# Shaping a helical minibinder against DinB

The starting design is a 64-residue minibinder with two helices, and its first helix lies along the target, the damage-inducible protein DinB from Actinomycetota.

Target sequence: MTNPVVDRSLKHMAWANSQMLHILSELPDEAINFSAWNLDWTVGKIAHHIVSAQGRLIARITSTDAPGELPELTTAQGVLDLIPVFKERDARILSLASTPDELRKFVLYGNDVEFLTSTLLVQSVHHATEHRAQISDILAANKMDVLNLDSISLYPFEKWERSQ

Starting binder: MSPREEALRDIQNALYKLYFALKRSGDDSPETQQLIADTKAQIKIVEALIIEEKAREAAEEAAQ

Backbone model:
Amino acid sequence: MTNPVVDRSLKHMAWANSQMLHILSELPDEAINFSAWNLDWTVGKIAHHIVSAQGRLIARITSTDAPGELPELTTAQGVLDLIPVFKERDARILSLASTPDELRKFVLYGNDVEFLTSTLLVQSVHHATEHRAQISDILAANKMDVLNLDSISLYPFEKWERSQ
Amino acid sequence: MSPREEALRDIQNALYKLYFALKRSGDDSPETQQLIADTKAQIKIVEALIIEEKAREAAEEAAQ
């Protein structure tokens, strides 16, 4: 049985990512290319980074080859096209919550490392959460204050979940 | 950024906030669906105006 705290965290991650991506997919292409503190760190690059990291985490837990590169995100249509990949990876991470908590060996920044499966699962939640916050801040800094993190937090998620 | 562009972007932000609030309501009534469609039409108009203003700014900068 999966720990309910872990299960809830992974389910929320899937829902919050979906809420964010659907908003992004309806914005002008210019907004996908907004940045703030780092000109290279655009909304689109951060969204791409979230889903790319998910693919690497899945590969590490399942002892499979890292997935190929995903297209860069520079347009709202590109975001829309990537939503199915996000949904698949979020669902896969949730399905891996019952994986035995063994050390997973992989290469990280050129170094051989090993981390527990539980570390990788929890890392996915924190990673996505931190980067969703960056996207929200970048949008707000560019007068596109349309991603309200309170509206995609755990409390509205539970209300939505219980109404399904 | 010109003062006109700044005002247009304030309008754009307000329209997108309204648009997403209407969609979050889950209200499938014809009245709300019409408001969503109208808001989206206004977004398209404002985005065209922003594009025109950016083109004017770019032409002015290149002439300097």

The binder's Tyr16 and Phe20 cover a largely nonpolar patch formed by the target's Ile23, Leu27, Pro28, Met144 and Val146. Around it, binder Glu6 and Asp10 pair with target Lys143, Arg9 and Lys54 with target Glu30, Lys17 with target Asp145, and Lys23 with target Glu26. Binder Asn13 hydrogen-bonds to the backbone of target Asp145.

All structures and binding changes here are a computational model's predictions, not observations. Each round mutates the best design so far and is compared with it.

## The central patch and its surroundings

What happens in round 1, with F20D and E47D? The variant ranks far lower, with no reliable placement on the target, and is set aside. Phe20 lies against the target's Ile23, Glu26, Leu27 and Val146, whereas Glu47 only grazes target Pro28. Putting a carboxylate among nonpolar side chains and beside a glutamate is the likelier problem, though neither mutation is tested alone.

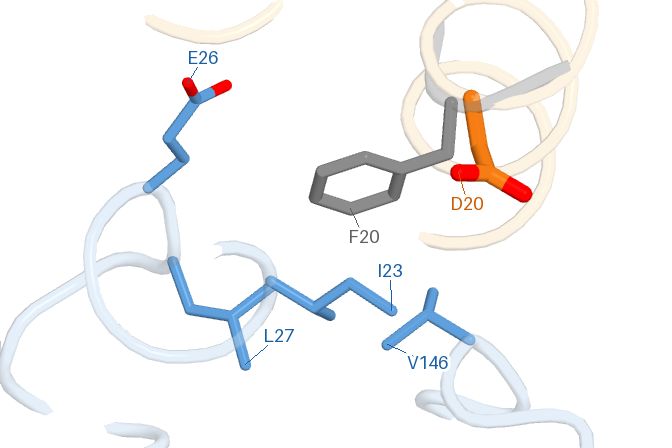
F20D beside target Ile23, Glu26, Leu27 and Val146, with the old side chain gray, the new one orange and target residues blue. Dashes in these pictures mark polar contacts in a single prediction; only those that persist from model to model count as bonds in the text.

How do Q12F and E47Y fare in round 2? They bring a predicted gain and are both kept. Phe12 retains glutamine's contact with target Met144 and also reaches Pro28. On the second helix, Tyr47 rests against target Pro28 and Glu30 and hydrogen-bonds to the latter. Binder Tyr16 gains contact with target Val146 and a hydrogen bond to the Glu26 backbone. The new rings plausibly cover more nonpolar surface, but their shares cannot be separated.

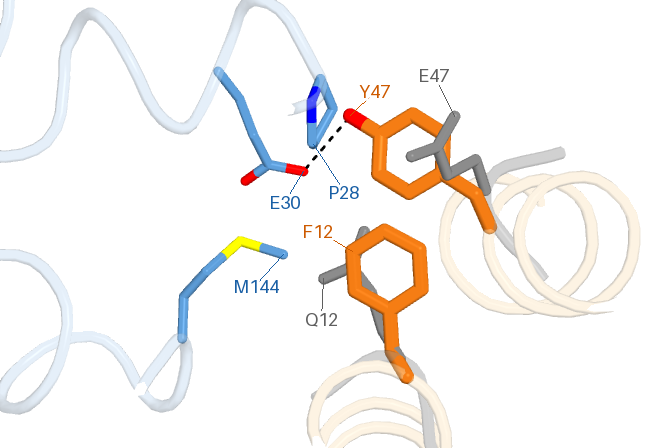
Q12F and E47Y with target Pro28, Glu30 and Met144.

Round 3 tries K23L and K40Q: what follows? A large predicted loss rules the pair out. Leu23 gives up lysine's salt bridge to target Glu26 and finds no lasting replacement, while position 40 only brushes that glutamate before and after. Removing positive charge near Glu26 probably explains the drop.

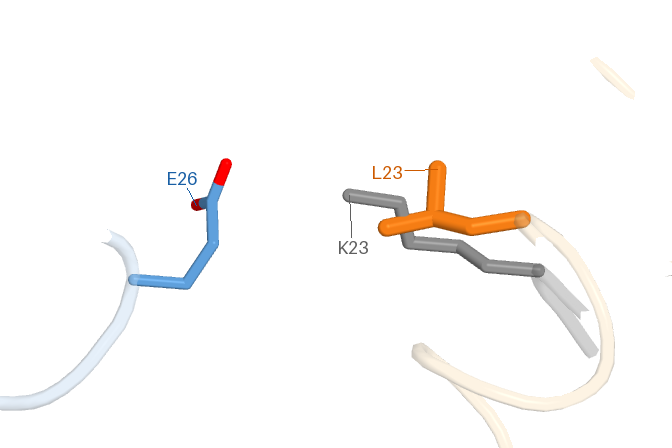
K23L beside target Glu26.

What do Y16E and K17R do in round 4? By the model, this variant is far less likely to bind, and its position is uncertain. Tyr16 spans the target's Glu26, Leu27, Pro28, Met144 and Val146, a poor setting for a negative charge. Arginine could in principle preserve Lys17's salt bridge to target Asp145, so suspicion falls mainly on Y16E.

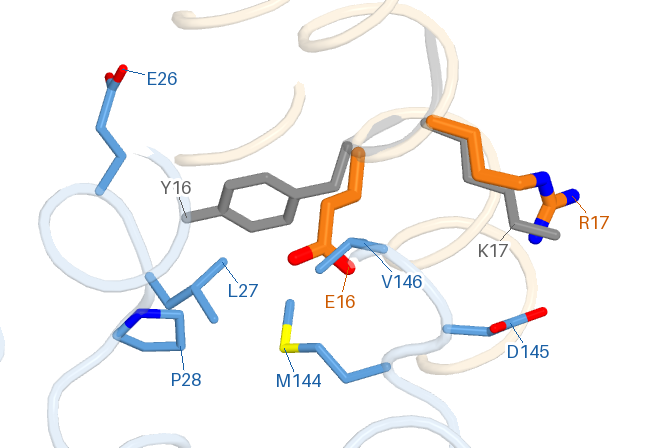
Y16E and K17R, overlaid on the earlier design's pose, with target Glu26, Leu27, Pro28, Met144, Asp145 and Val146.

## The flanks at target Glu26, Glu30 and Lys143

Where do L18E and Y19F leave the design in round 5? It ranks higher and becomes the best design so far. Phe19 stays against target Glu26 without tyrosine's hydrogen bond, and binder Lys40 now forms a salt bridge with that glutamate. Losing the hydroxyl may make way for a charged partner. Position 18 has no persistent target contact either way, so the contacts reveal no role for L18E.

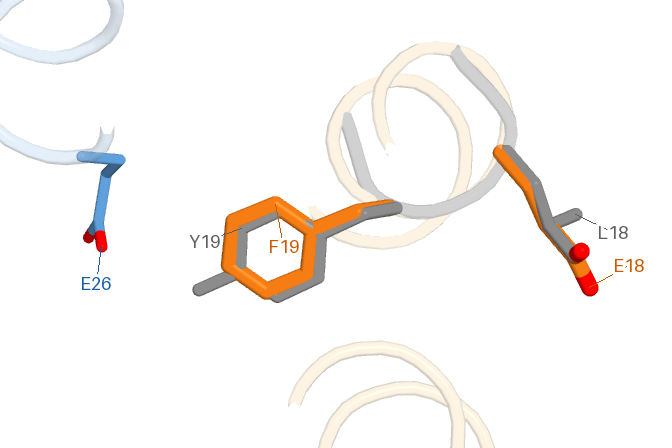
Y19F and L18E, shown with target Glu26.

What comes of E6D, I51V, E57Q and A63S in round 6? The result is a predicted gain, and all four carry forward. By now Glu6 only skims target Lys143, whereas the shorter Asp6 makes a salt bridge and a backbone hydrogen bond with it. The other mutated positions stay off the target, and binder Tyr47 loses its packing against target Glu30. Asp6 offers the most visible explanation, although it is not isolated.

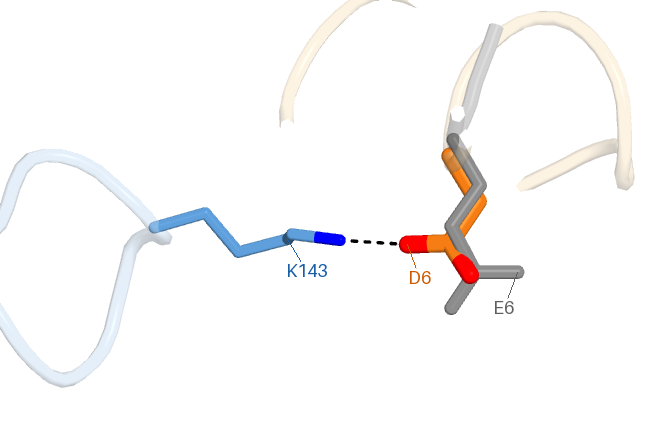
E6D beside target Lys143.

How does round 7 go, with D10V and F12N? The design ranks lower, so neither stays. Val10 cannot keep aspartate's salt bridge to target Lys143, and binder Asp6 loses its backbone hydrogen bond there. The small, polar Asn12 leaves target Pro28 and scarcely reaches Met144. Either the lost charge pair or the lost ring could be responsible.

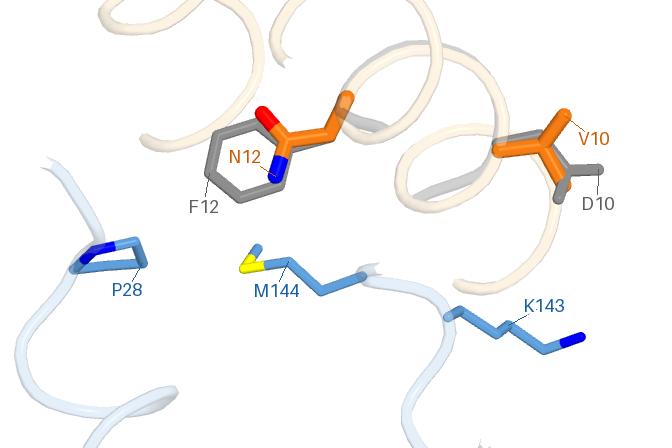
F12N and D10V with target Pro28, Lys143 and Met144.

And R9T with Y47W, in round 8? The model makes this variant less likely to bind, and it is dropped. Trp47 keeps the hydrogen bond to target Glu30 and extends to Met144, but Thr9 lacks arginine's salt bridge to Glu30. Binder Asp6 and Asp10 also lose their salt bridges to target Lys143. The added contacts apparently fail to compensate for the lost charge pairs.

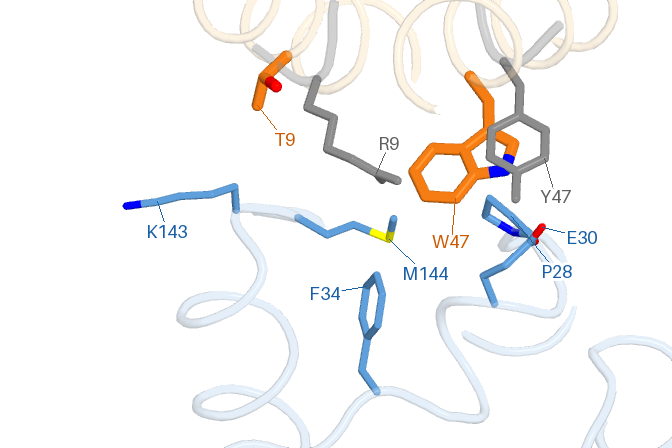
Y47W and R9T with target Pro28, Glu30, Phe34, Lys143 and Met144.

## The middle of the first helix

Round 9 combines R9L, D10P, Y16S and F19L: how does it rank? It ranks far lower, and the model cannot settle on a complex. The mutations remove side chains that pair with target Glu30 and Lys143, shrink Tyr16 over the central patch and take away the ring beside target Glu26. Proline may also distort the helix, so no single cause stands out.

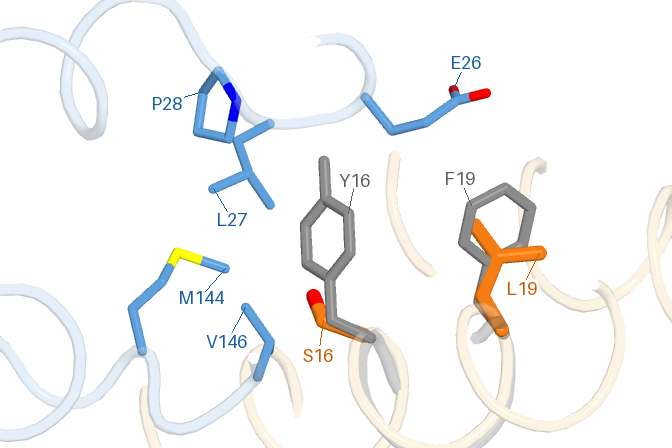
Y16S and F19L, overlaid on the earlier design's pose, with target Glu26, Leu27, Pro28, Met144 and Val146.

What is the effect of F12L, Y16W, K17G and F19I in round 10? The predicted loss is large, with no dependable binding arrangement. Tryptophan is aromatic but may not fit Tyr16's place or reproduce its backbone hydrogen bond. Gly17 cannot pair with target Asp145 and tends to weaken helices, while positions 12 and 19 lose their rings. Any of these could contribute.

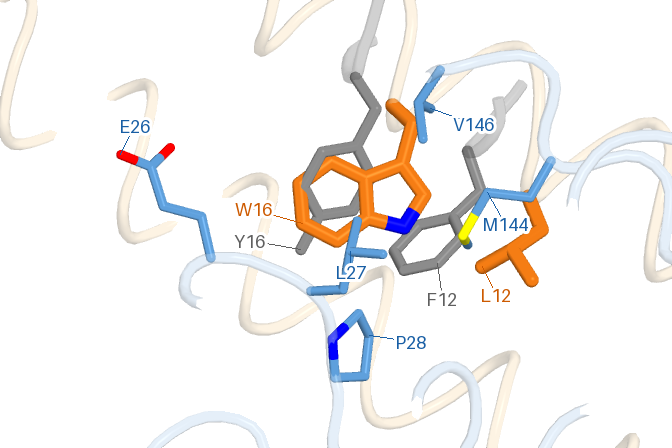
Y16W and F12L with target Glu26, Leu27, Pro28, Met144 and Val146.

What about N13G and Y47W in round 11? This pair ranks lower. Asn13 sits against target Lys143 and Met144 and hydrogen-bonds to the Asp145 backbone, whereas glycine loses that bond and only grazes the loop. Trp47 now touches target Glu30 alone, without a hydrogen bond. Tryptophan has accompanied a drop here and in round 8, but never as the only mutation.

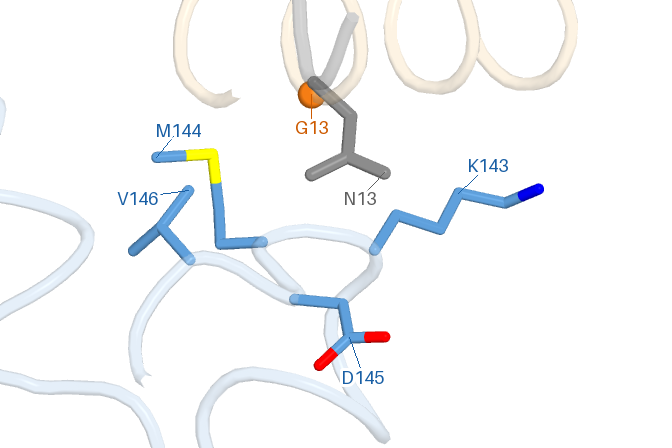
N13G with target Lys143, Met144, Asp145 and Val146.

How do D10E, Y16M, R24K and Y47T turn out in round 12? The variant is far less likely to bind, by the model, and has no clear docking position. Methionine and threonine replace tyrosines that lie against target Pro28 and hydrogen-bond to the target. These seem costlier than the charge-preserving mutations at Asp10, paired with target Lys143, and Arg24, which just brushes target Ser151.

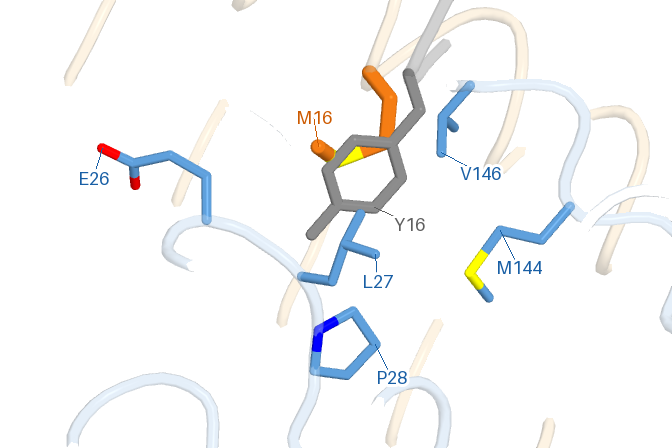
Y16M with target Glu26, Leu27, Pro28, Met144 and Val146.

## The polar rim

What do R9D, N13D, K17M and K23E yield in round 13? They give a large predicted loss and no trustworthy structure of the complex. Arg9, Lys17 and Lys23 normally pair with target Glu30, Asp145 and Glu26, respectively. Reversing or removing those charges, and adding an acid near target Asp145, probably turns attraction into repulsion.

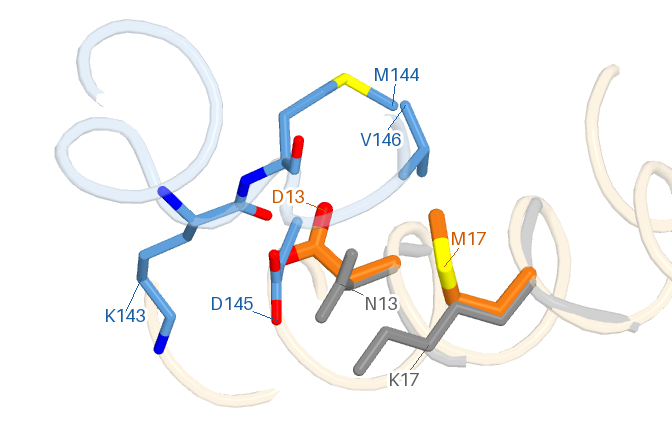
N13D and K17M, overlaid on the earlier design's pose, with target Lys143, Met144, Asp145 and Val146.

Round 14 introduces N13R and K54R: what results? The design ranks lower. Arg13 forms a salt bridge with target Asp145, but forfeits asparagine's backbone hydrogen bond and brings positive charge close to target Lys143. Arg54 does not maintain lysine's salt bridge to target Glu30. The new pairing appears too little to offset these costs.

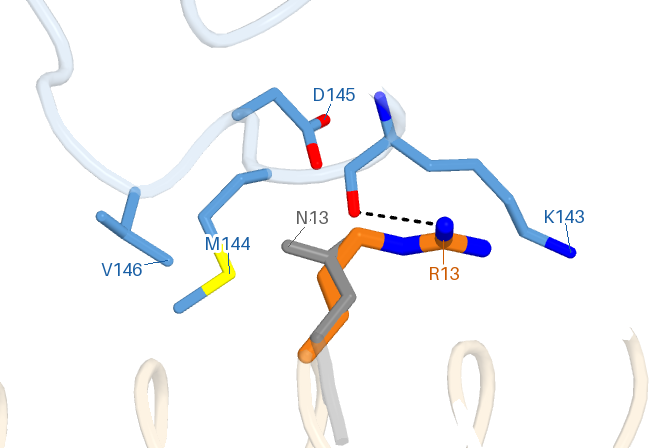
N13R with target Lys143, Met144, Asp145 and Val146.

What happens when round 15 pairs R9E with N13R? The predicted loss is large, and the binder's placement becomes unreliable. Glu9 puts a negative charge where arginine paired with target Glu30. Since N13R still allowed a defined complex in round 14, this reversal is the likely reason for the steeper fall.

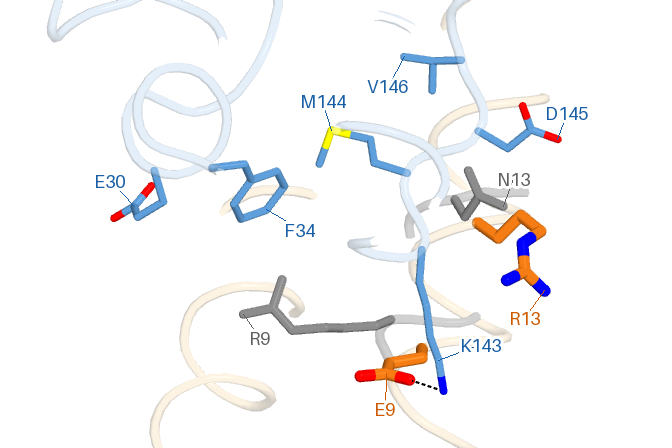
N13R and R9E with target Glu30, Phe34, Lys143, Met144, Asp145 and Val146.

How do K23Y and K54R perform in round 16? The variant ranks far lower, without a convincing fit to the target. Tyr23 cannot replace lysine's salt bridge to target Glu26, and Lys54's pairing with target Glu30 is also at risk. K54R accompanied a smaller drop in round 14, so losing Lys23 probably matters more, consistent with round 3.

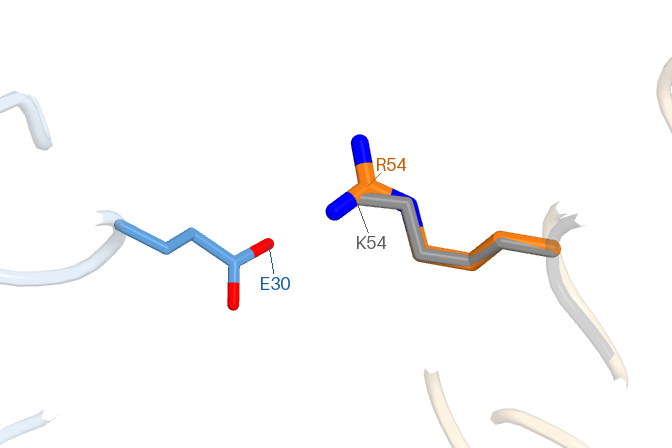
K54R, overlaid on the earlier design's pose, with target Glu30.

## What this target wants from a binder

The best design overall comes from round 6 and carries E6D, Q12F, L18E, Y19F, E47Y, I51V, E57Q and A63S. It ranks far higher than the start, and its predicted interface is confident.

Final binder: MSPREDALRDIFNALYKEFFALKRSGDDSPETQQLIADTKAQIKIVYALIVEEKARQAAEEASQ

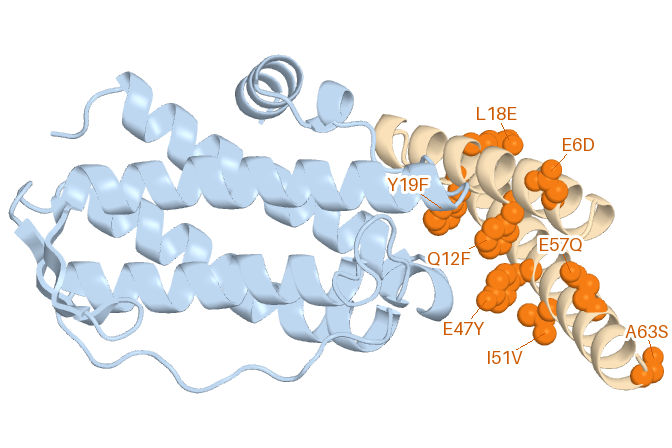
The whole final complex, with the target pale blue, the binder pale orange and side chains that differ from the start as orange spheres.

The predictions favor an aromatic center, with binder Tyr16 and Phe20 over the nonpolar patch and Phe12 and Tyr47 around target Pro28. Binder Phe19 lies beside target Glu26, and the small, neutral Asn13 hydrogen-bonds to the backbone of target Asp145.

Around that center they favor complementary charges: aspartates at binder positions 6 and 10 for target Lys143, Arg9 and Lys54 for target Glu30, Lys17 for target Asp145, and Lys23 and Lys40 for target Glu26.

They disfavor acids in the central patch, replacing Tyr16, glycine or charged residues at position 13, and removing or reversing the rim's charges, especially at Arg9 and Lys23. Because every round combines mutations, these preferences are inferred from patterns across variants.